Mutating a nanobody against hemerythrin

The target is hemerythrin from Bacteroidota, or possibly one domain of it: MIQQNFKPLKKKKMDKDLIVWSEGYSVHIPEIDEQHKKLISLINRLYNAYLNKKHQSEISQIIKEIKEYAFYHFSTEEKLFEKHNYAEKKEHIEIHNGFIDEINQLVKTHESSSLVLTMKTMTFLQRWLTNHILKEDKKYVGKI

The starting nanobody binder is: EVQLVESGGGLVQAGGSLRLSCVASGITDDLYSMAWYRQPPGNERDWVATISGDSTTYADSVKGRFTVSRDNAKNTLYLQMNSLEPEDTATYYCWDRLDSIWGQGTLVTVSS

In silico complex, binder last:
Amino acid sequence: MIQQNFKPLKKKKMDKDLIVWSEGYSVHIPEIDEQHKKLISLINRLYNAYLNKKHQSEISQIIKEIKEYAFYHFSTEEKLFEKHNYAEKKEHIEIHNGFIDEINQLVKTHESSSLVLTMKTMTFLQRWLTNHILKEDKKYVGKI
Amino acid sequence: EVQLVESGGGLVQAGGSLRLSCVASGITDDLYSMAWYRQPPGNERDWVATISGDSTTYADSVKGRFTVSRDNAKNTLYLQMNSLEPEDTATYYCWDRLDSIWGQGTLVTVSS
């Protein structure tokens, strides 16, 4: 009986979550909570691409997705700030604009210089998102 | 590659109106997410207004007096400024939020 050549099964890599959603992140607005979960999932996907040394084109695409979804998410919050005349909207929007500037620099640097994604970059994204949700977004709970 | 050029600034009496324009040139991207900032003499840049898609948001100091709008056919962002006050005196900048590109600014002076 002729032995068949099987393609080797790809070994599973254990996916790791850089950020784990918990009820403590909730701002009690279902649309916003889902958007926060999506941002967390995109950052975790980037983290796993980093750990697995994925191709630069895949990493660039995930960074672009994070940028685009962050714009969408910030626009959702900013619309609510305007609708409800949120007292701290100026400070909050300026924090959003600061992140936009940082993520734009990341996109440009990664595309133009072929720089390798670093753990420093992953720590920045982790800490920025978690601190933003737990500190700044919590301020609008019950006010928008 | 995208360049932003503001125009329409000038000297205006308190209570008057002025319309600023910000023309984008270069890449033909939509002006999806844009902002106006202003820098009063001797001060830091201060956020004025944001337009993102169909959503607009304004600083409290200008709400009800200023209106941001966009004409994608002309690649132009507008800031209509009504009921101007001397405190509105500043250099006004447009900012492309998607690409982090600033214009050169246009000076608005509101005299009492």

All structures and binding effects described here are predicted by computation, and none is measured in a laboratory.

The first trial makes S100N in the binder's CDR3 loop (numbering is sequential along each chain). Ser100 hydrogen-bonds to the target's Asp101 and rests against its Asn104. The mutation is predicted to diminish binding, so serine stays. The variant cannot be placed on the target with confidence, leaving its contacts unknown. Asparagine is also polar, but its larger amide may not fit where the small hydroxyl does.

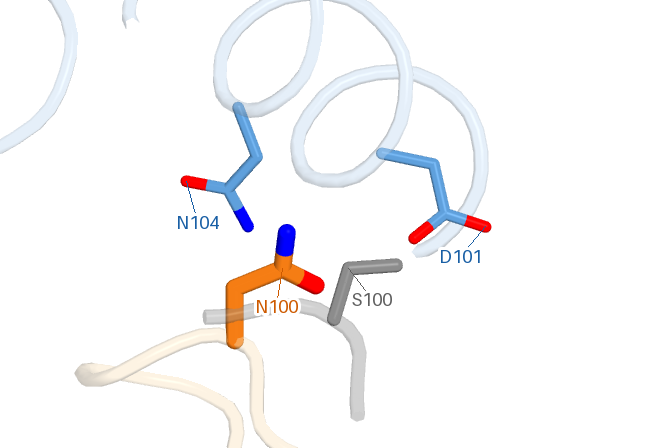
S100N beside target Asp101 and Asn104, with the old side chain in gray, the new one in orange and target residues in blue. These views use one predicted model apiece and draw its polar contacts as dashes; the discussion ignores those that don't recur across predictions.

Next comes T50L/R97M. Thr50, in CDR2, only grazes target Glu78 and Ile93. Arg97, in CDR3, forms a salt bridge with target Glu78, a hydrogen bond to Asn97 and a backbone hydrogen bond to Asn104. The result is a predicted loss, and the pair is dropped. No reliable pose emerges. Methionine cannot reproduce arginine's charge pairing, a plausible cause, although the leucine could share the blame.

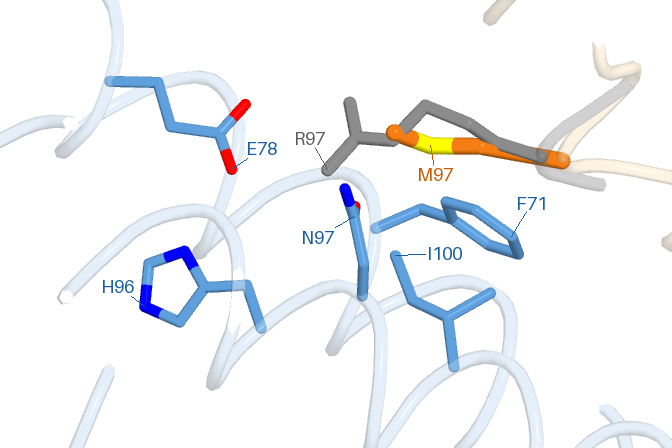
R97M laid onto the earlier design's pose, among target Phe71, Glu78, Asn97 and Ile100.

T57S/R97F replaces the same arginine and also trims CDR2's Thr57, which lies against target Glu82 and Ile93. The modelled interface deteriorates, and the starting design stands. Again the binder's placement is uncertain. An aromatic ring offers target Glu78 no countercharge, and serine lacks threonine's methyl group for packing, but this trial cannot separate the two effects.

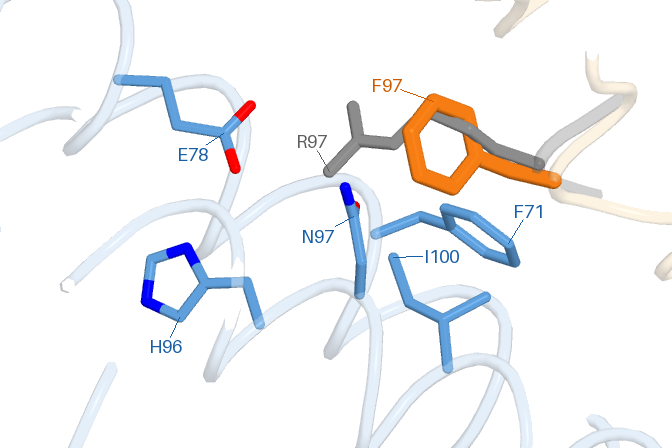
R97F laid onto the earlier design's pose, near target Phe71, Glu78, His96 and Asn97.

T56L puts a larger, hydrophobic side chain at CDR2's Thr56, which has only marginal contact with target Glu82. Predicted binding is essentially unchanged, and the mutation is not kept. Leucine skims Glu82 just as lightly, suggesting that its extra carbons have little to pack against.

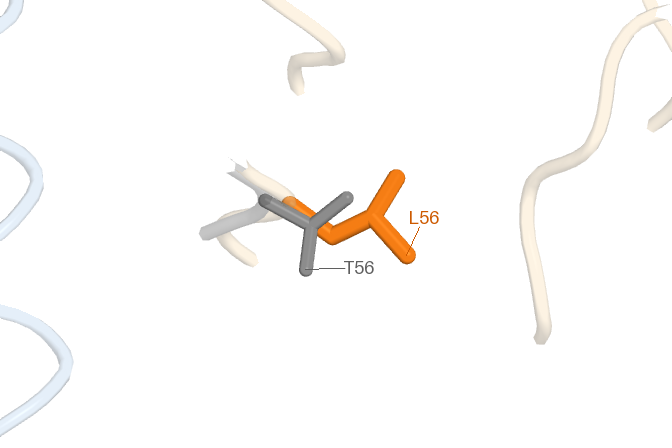
T56L, with no target residue near enough to be drawn.

D99N removes a negative charge from CDR3. Asp99 has a salt bridge to target Lys67 and a backbone hydrogen bond to target Lys108. This mutation is predicted to boost binding and gives the best design so far. Asn99 merely brushes target Lys67 and Asn104, so the contacts do not explain the gain. One possibility is that an exposed salt bridge is worth little, since water already solvates both charges well.

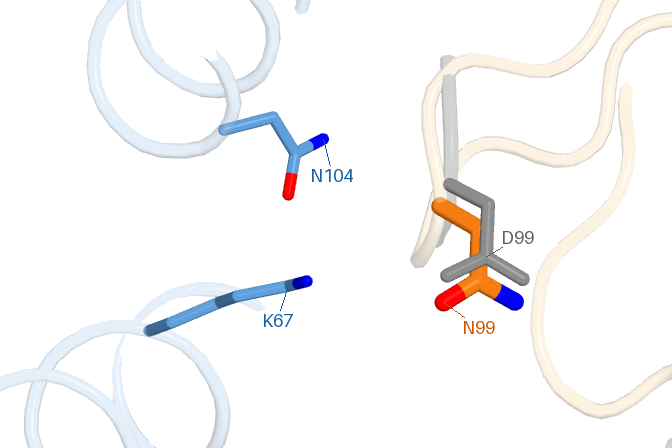
D99N beside target Lys67 and Asn104.

On that background, L98G removes the neighboring side chain. Leu98 leans on target Phe71 and makes backbone hydrogen bonds to target Lys67 and Asn104. The modelled interface improves, and glycine is carried forward. Gly98 retains the backbone bond to Lys67 while giving up the Phe71 contact. Hydrophobic packing is often useful, but here the loop may settle better with less bulk, or with backbone angles that glycine reaches more easily.

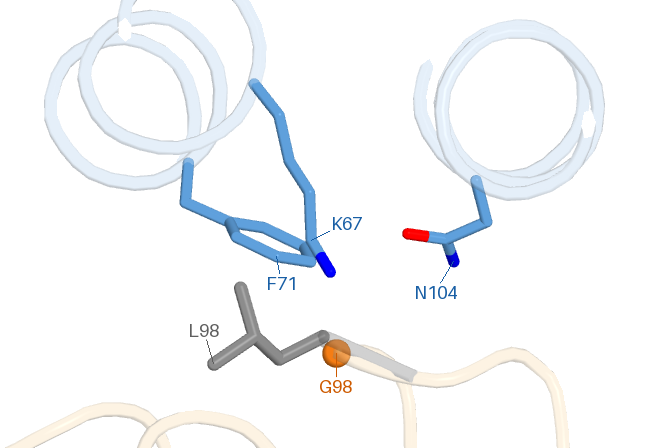
L98G with target Lys67, Phe71 and Asn104.

D30L alters CDR1, where Asp30 is just within reach of target Lys67. It makes no appreciable difference to predicted binding, so aspartate remains. Leu30 finds no lasting contact with the target. Such indifference to swapping a charge for a hydrocarbon suggests a position at the fringe of the interface.

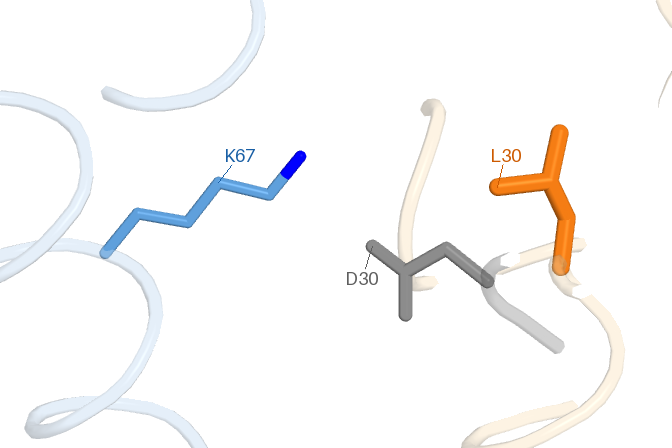
D30L and target Lys67.

G53D adds an acidic side chain in CDR2, where Gly53 has no consistent target contact. The outcome is a predicted gain, and Asp53 joins the best design so far. It has no steady partner on the target either, but the binder's Asp54 now forms a salt bridge with target Lys79, and the binder's Tyr32 settles against target Phe71. The benefit therefore seems indirect, perhaps arising from a loop shape that presents other residues better.

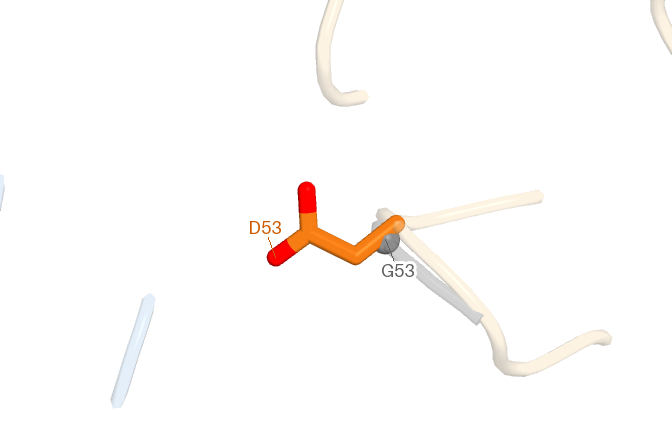
G53D, with no target residue close enough to appear.

In the same loop, S55G removes a serine side chain that rests on target Lys79. The mutation is predicted to diminish binding and is set aside. Gly55 makes no stable target contact. The salt bridge from binder Asp54 to Lys79 also disappears, as does a backbone hydrogen bond between binder Tyr58 and target Glu82. Glycine may loosen this version of the loop enough to disturb its neighbors.

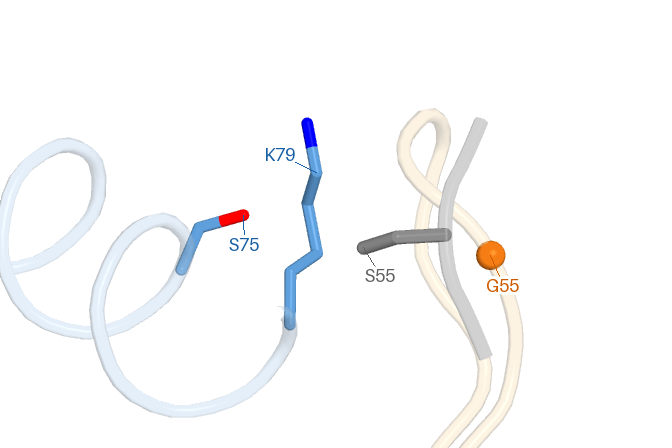
S55G beside target Ser75 and Lys79.

G98D returns to CDR3, where Gly98 at this stage makes backbone hydrogen bonds to target Lys67 and Asn104. A large predicted loss follows, and glycine stays. Asp98 keeps the backbone bond to Lys67 and presses on target Phe71, while binder Thr57 loses its packing against target Lys89. No salt bridge forms with Lys67, so the likely cost is added bulk together with an unpaired charge beside an aromatic ring.

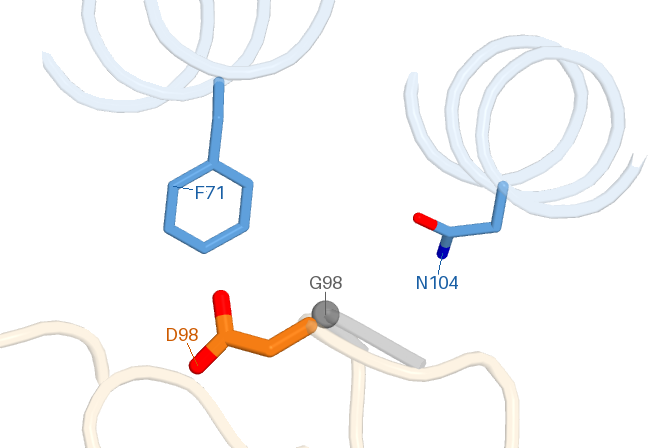
G98D next to target Phe71 and Asn104.

R97S changes the CDR3 arginine alone. Arg97 now lies against target Phe71 and Ile100, besides its salt bridge to Glu78 and its bonds to Asn97 and Asn104. The modelled interface deteriorates sharply, and arginine is retained. The variant has no dependable pose. Serine is probably too short, and too neutral, to replace a residue that supplies packing, hydrogen bonding and charge at once. That reading also fits the earlier methionine and phenylalanine variants.

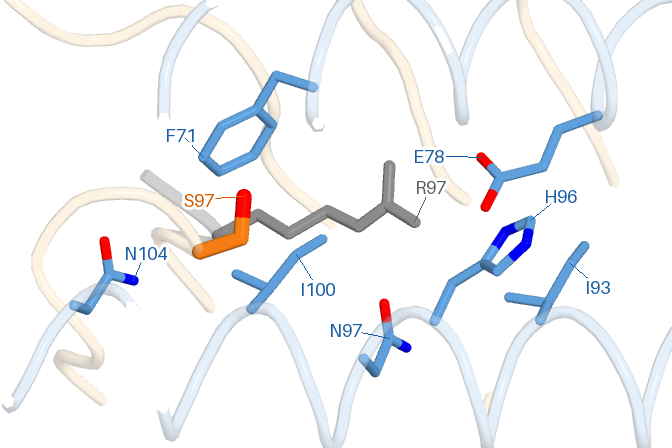
R97S laid onto the earlier design's pose, among target Phe71, Glu78, Asn97, Ile100 and Asn104.

G98L restores the original leucine in place of Gly98, with its backbone bonds to target Lys67 and Asn104. The reversal is predicted to diminish binding greatly and is discarded. Leu98 preserves those bonds and packs against target Lys67 and Phe71, and binder Tyr37 picks up contact with target Glu94. However, the binder's Tyr32, Tyr58 and Arg97 lose their contacts with the target's Phe71, Glu82 and Ile100, respectively. Leucine's local packing appears to come at the expense of the wider fit.

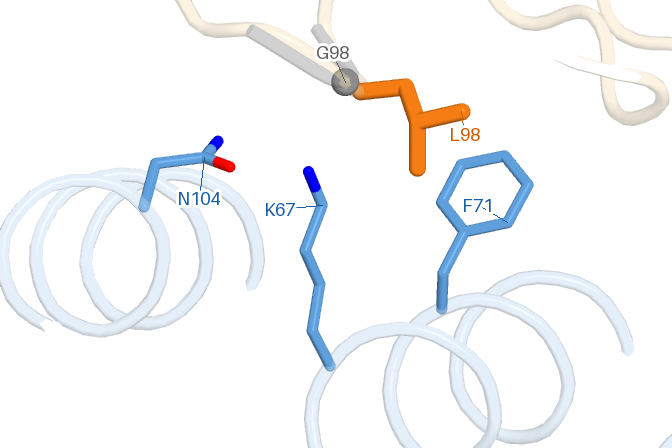
G98L with target Lys67, Phe71 and Asn104.

S100L puts a hydrophobic side chain where Ser100 hydrogen-bonds to target Asp101 and Asn104. This brings a predicted loss, leaving serine in place. The binder adopts a different pose, with Leu100 against target Ile95, Asn131 and His132. Leucine's side chain cannot hydrogen-bond, and taken with the asparagine result, this suggests that the original site suits something both small and polar.

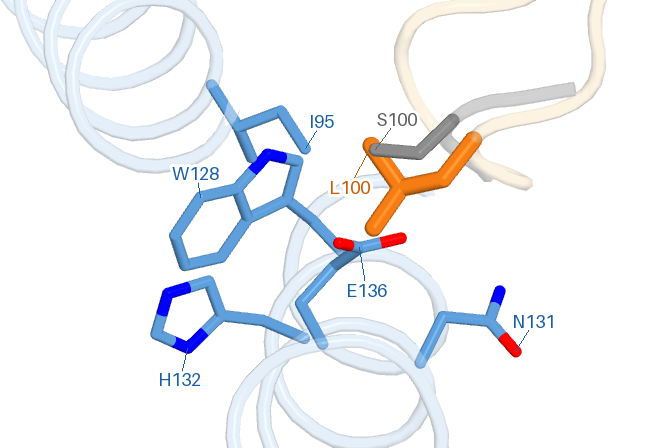
S100L, with the old binder laid onto the new pose, near target Ile95, Trp128, Asn131 and His132.

G98N tries a neutral amide in place of Gly98, whose links to target Lys67 and Asn104 run through the backbone. The modelled interface deteriorates, so the best design so far is unchanged. Asn98 keeps those links, adds a hydrogen bond to Lys67 and touches target Phe71, while binder Thr57 parts from target Lys89. Leucine, aspartate and asparagine all meet Phe71 and all fare worse than glycine, which points to crowding or backbone geometry as the shared problem.

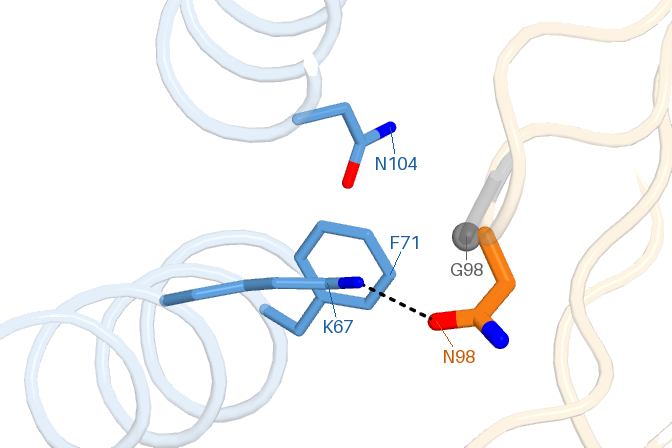
G98N among target Lys67, Phe71 and Asn104.

T57W introduces a bulky indole in CDR2, where Thr57 sits against target Glu82, Lys89 and Ile93. It is predicted to diminish binding, and threonine stays. Trp57 spreads over target Ser75, Glu78, Lys79 and Glu82 and hydrogen-bonds to Glu78. Meanwhile, the binder's Trp47, Asp54 and Tyr58 lose their respective contacts with target Lys90, Lys79 and Glu82. The ring probably makes room for itself by displacing useful interactions.

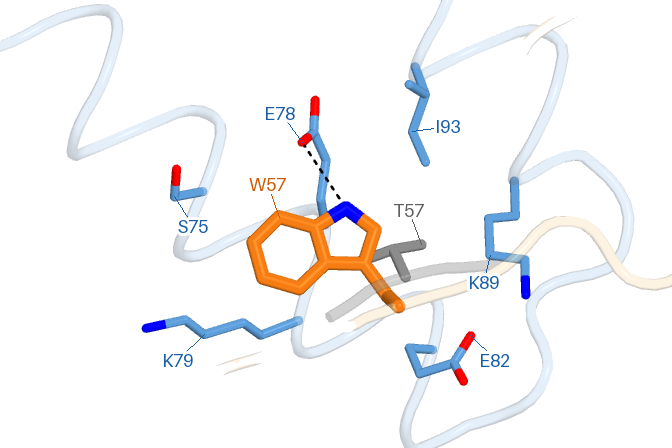
T57W with target Ser75, Glu78, Lys79, Glu82, Lys89 and Ile93.

S52Y/S55G changes two CDR2 serines: Ser52, now only grazing target Ser75, and Ser55, which rests on target Lys79. The result is a large predicted gain, and both mutations are carried forward. Tyr52 lies against Ser75 and Lys79 and hydrogen-bonds to target Glu78, while Gly55 has no lasting contact. Binder Thr57 trades its packing on target Lys89 and Ile93 for Glu78, and binder Gly98 loses its backbone bond to target Asn104. Since S55G alone is a predicted loss on the same background, tyrosine likely drives the gain, with its ring covering surface that serine cannot reach. Whether glycine helps accommodate it is untested.

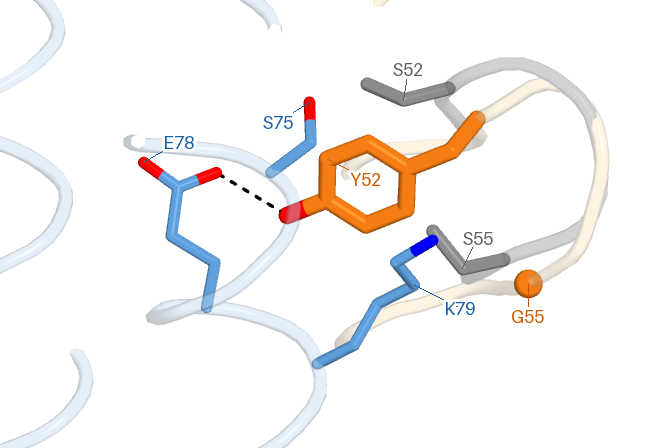
S52Y/S55G beside target Ser75, Glu78 and Lys79.

Y52W enlarges that ring, replacing the tyrosine that covers target Ser75 and Lys79 and bonds to Glu78. The swap gives a predicted loss and is not adopted. Trp52 packs against the same residues but lacks the hydrogen bond, and binder Tyr58 loses its backbone bond to target Glu82. Aromatic bulk alone seems insufficient: tyrosine's hydroxyl, its smaller size or both probably matter.

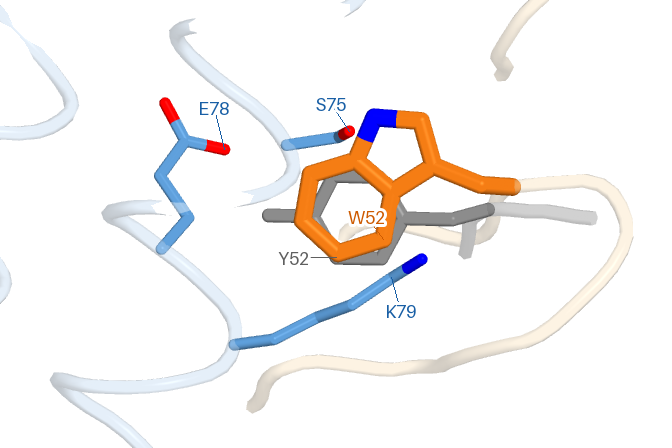
Y52W beside target Ser75, Glu78 and Lys79.

The best design overall carries S52Y/G53D/S55G/L98G/D99N, with a confidently modelled interface and a large predicted gain over the start. Its sequence is: EVQLVESGGGLVQAGGSLRLSCVASGITDDLYSMAWYRQPPGNERDWVATIYDDGTTYADSVKGRFTVSRDNAKNTLYLQMNSLEPEDTATYYCWDRGNSIWGQGTLVTVSS

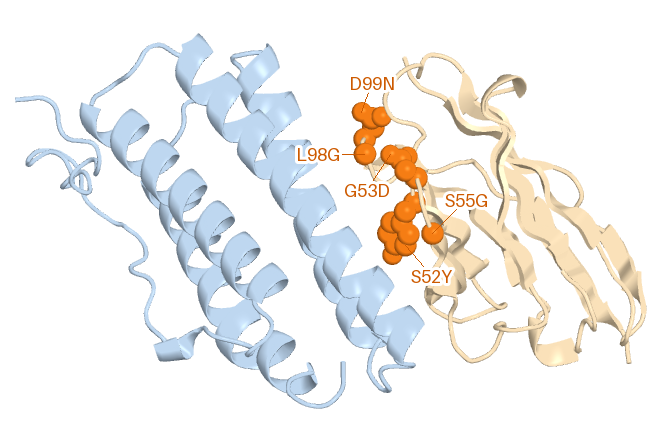
The whole final complex, with the target in pale blue, the binder in pale orange and side chains that differ from the start as orange spheres.

Against this mostly helical site, the predictions favor a binder that meets target Glu78 with both an arginine at position 97 and a tyrosine at 52, each combining packing with a polar interaction. Elsewhere in CDR3 they favor glycine at 98 near target Phe71, neutral asparagine over aspartate at 99, and a small hydroxyl at 100 for target Asp101 and Asn104. In CDR2 they prefer aspartate to glycine at 53, apparently helping binder Asp54 reach target Lys79, and a compact threonine at 57.

The framework also carries part of the modelled interface, although no trial tests it. The binder's Asp46, Asp60 and Lys63 pair with target Lys90, Lys89 and Glu82, respectively. Binder Trp47 covers target Lys90, Ile93 and Glu94, and binder Tyr37 hydrogen-bonds to target Asn97, which CDR3's untested Trp95 also touches.

The predictions argue against replacing the binder's Arg97, adding a side chain at 98, enlarging Ser100, placing tryptophan at 52 or 57, or using Gly55 without Tyr52. Leucine at the peripheral positions 30 and 56 offers no evident benefit. Above all, they favor side chains that suit the fit of the whole binder, since new local contacts often cost others elsewhere.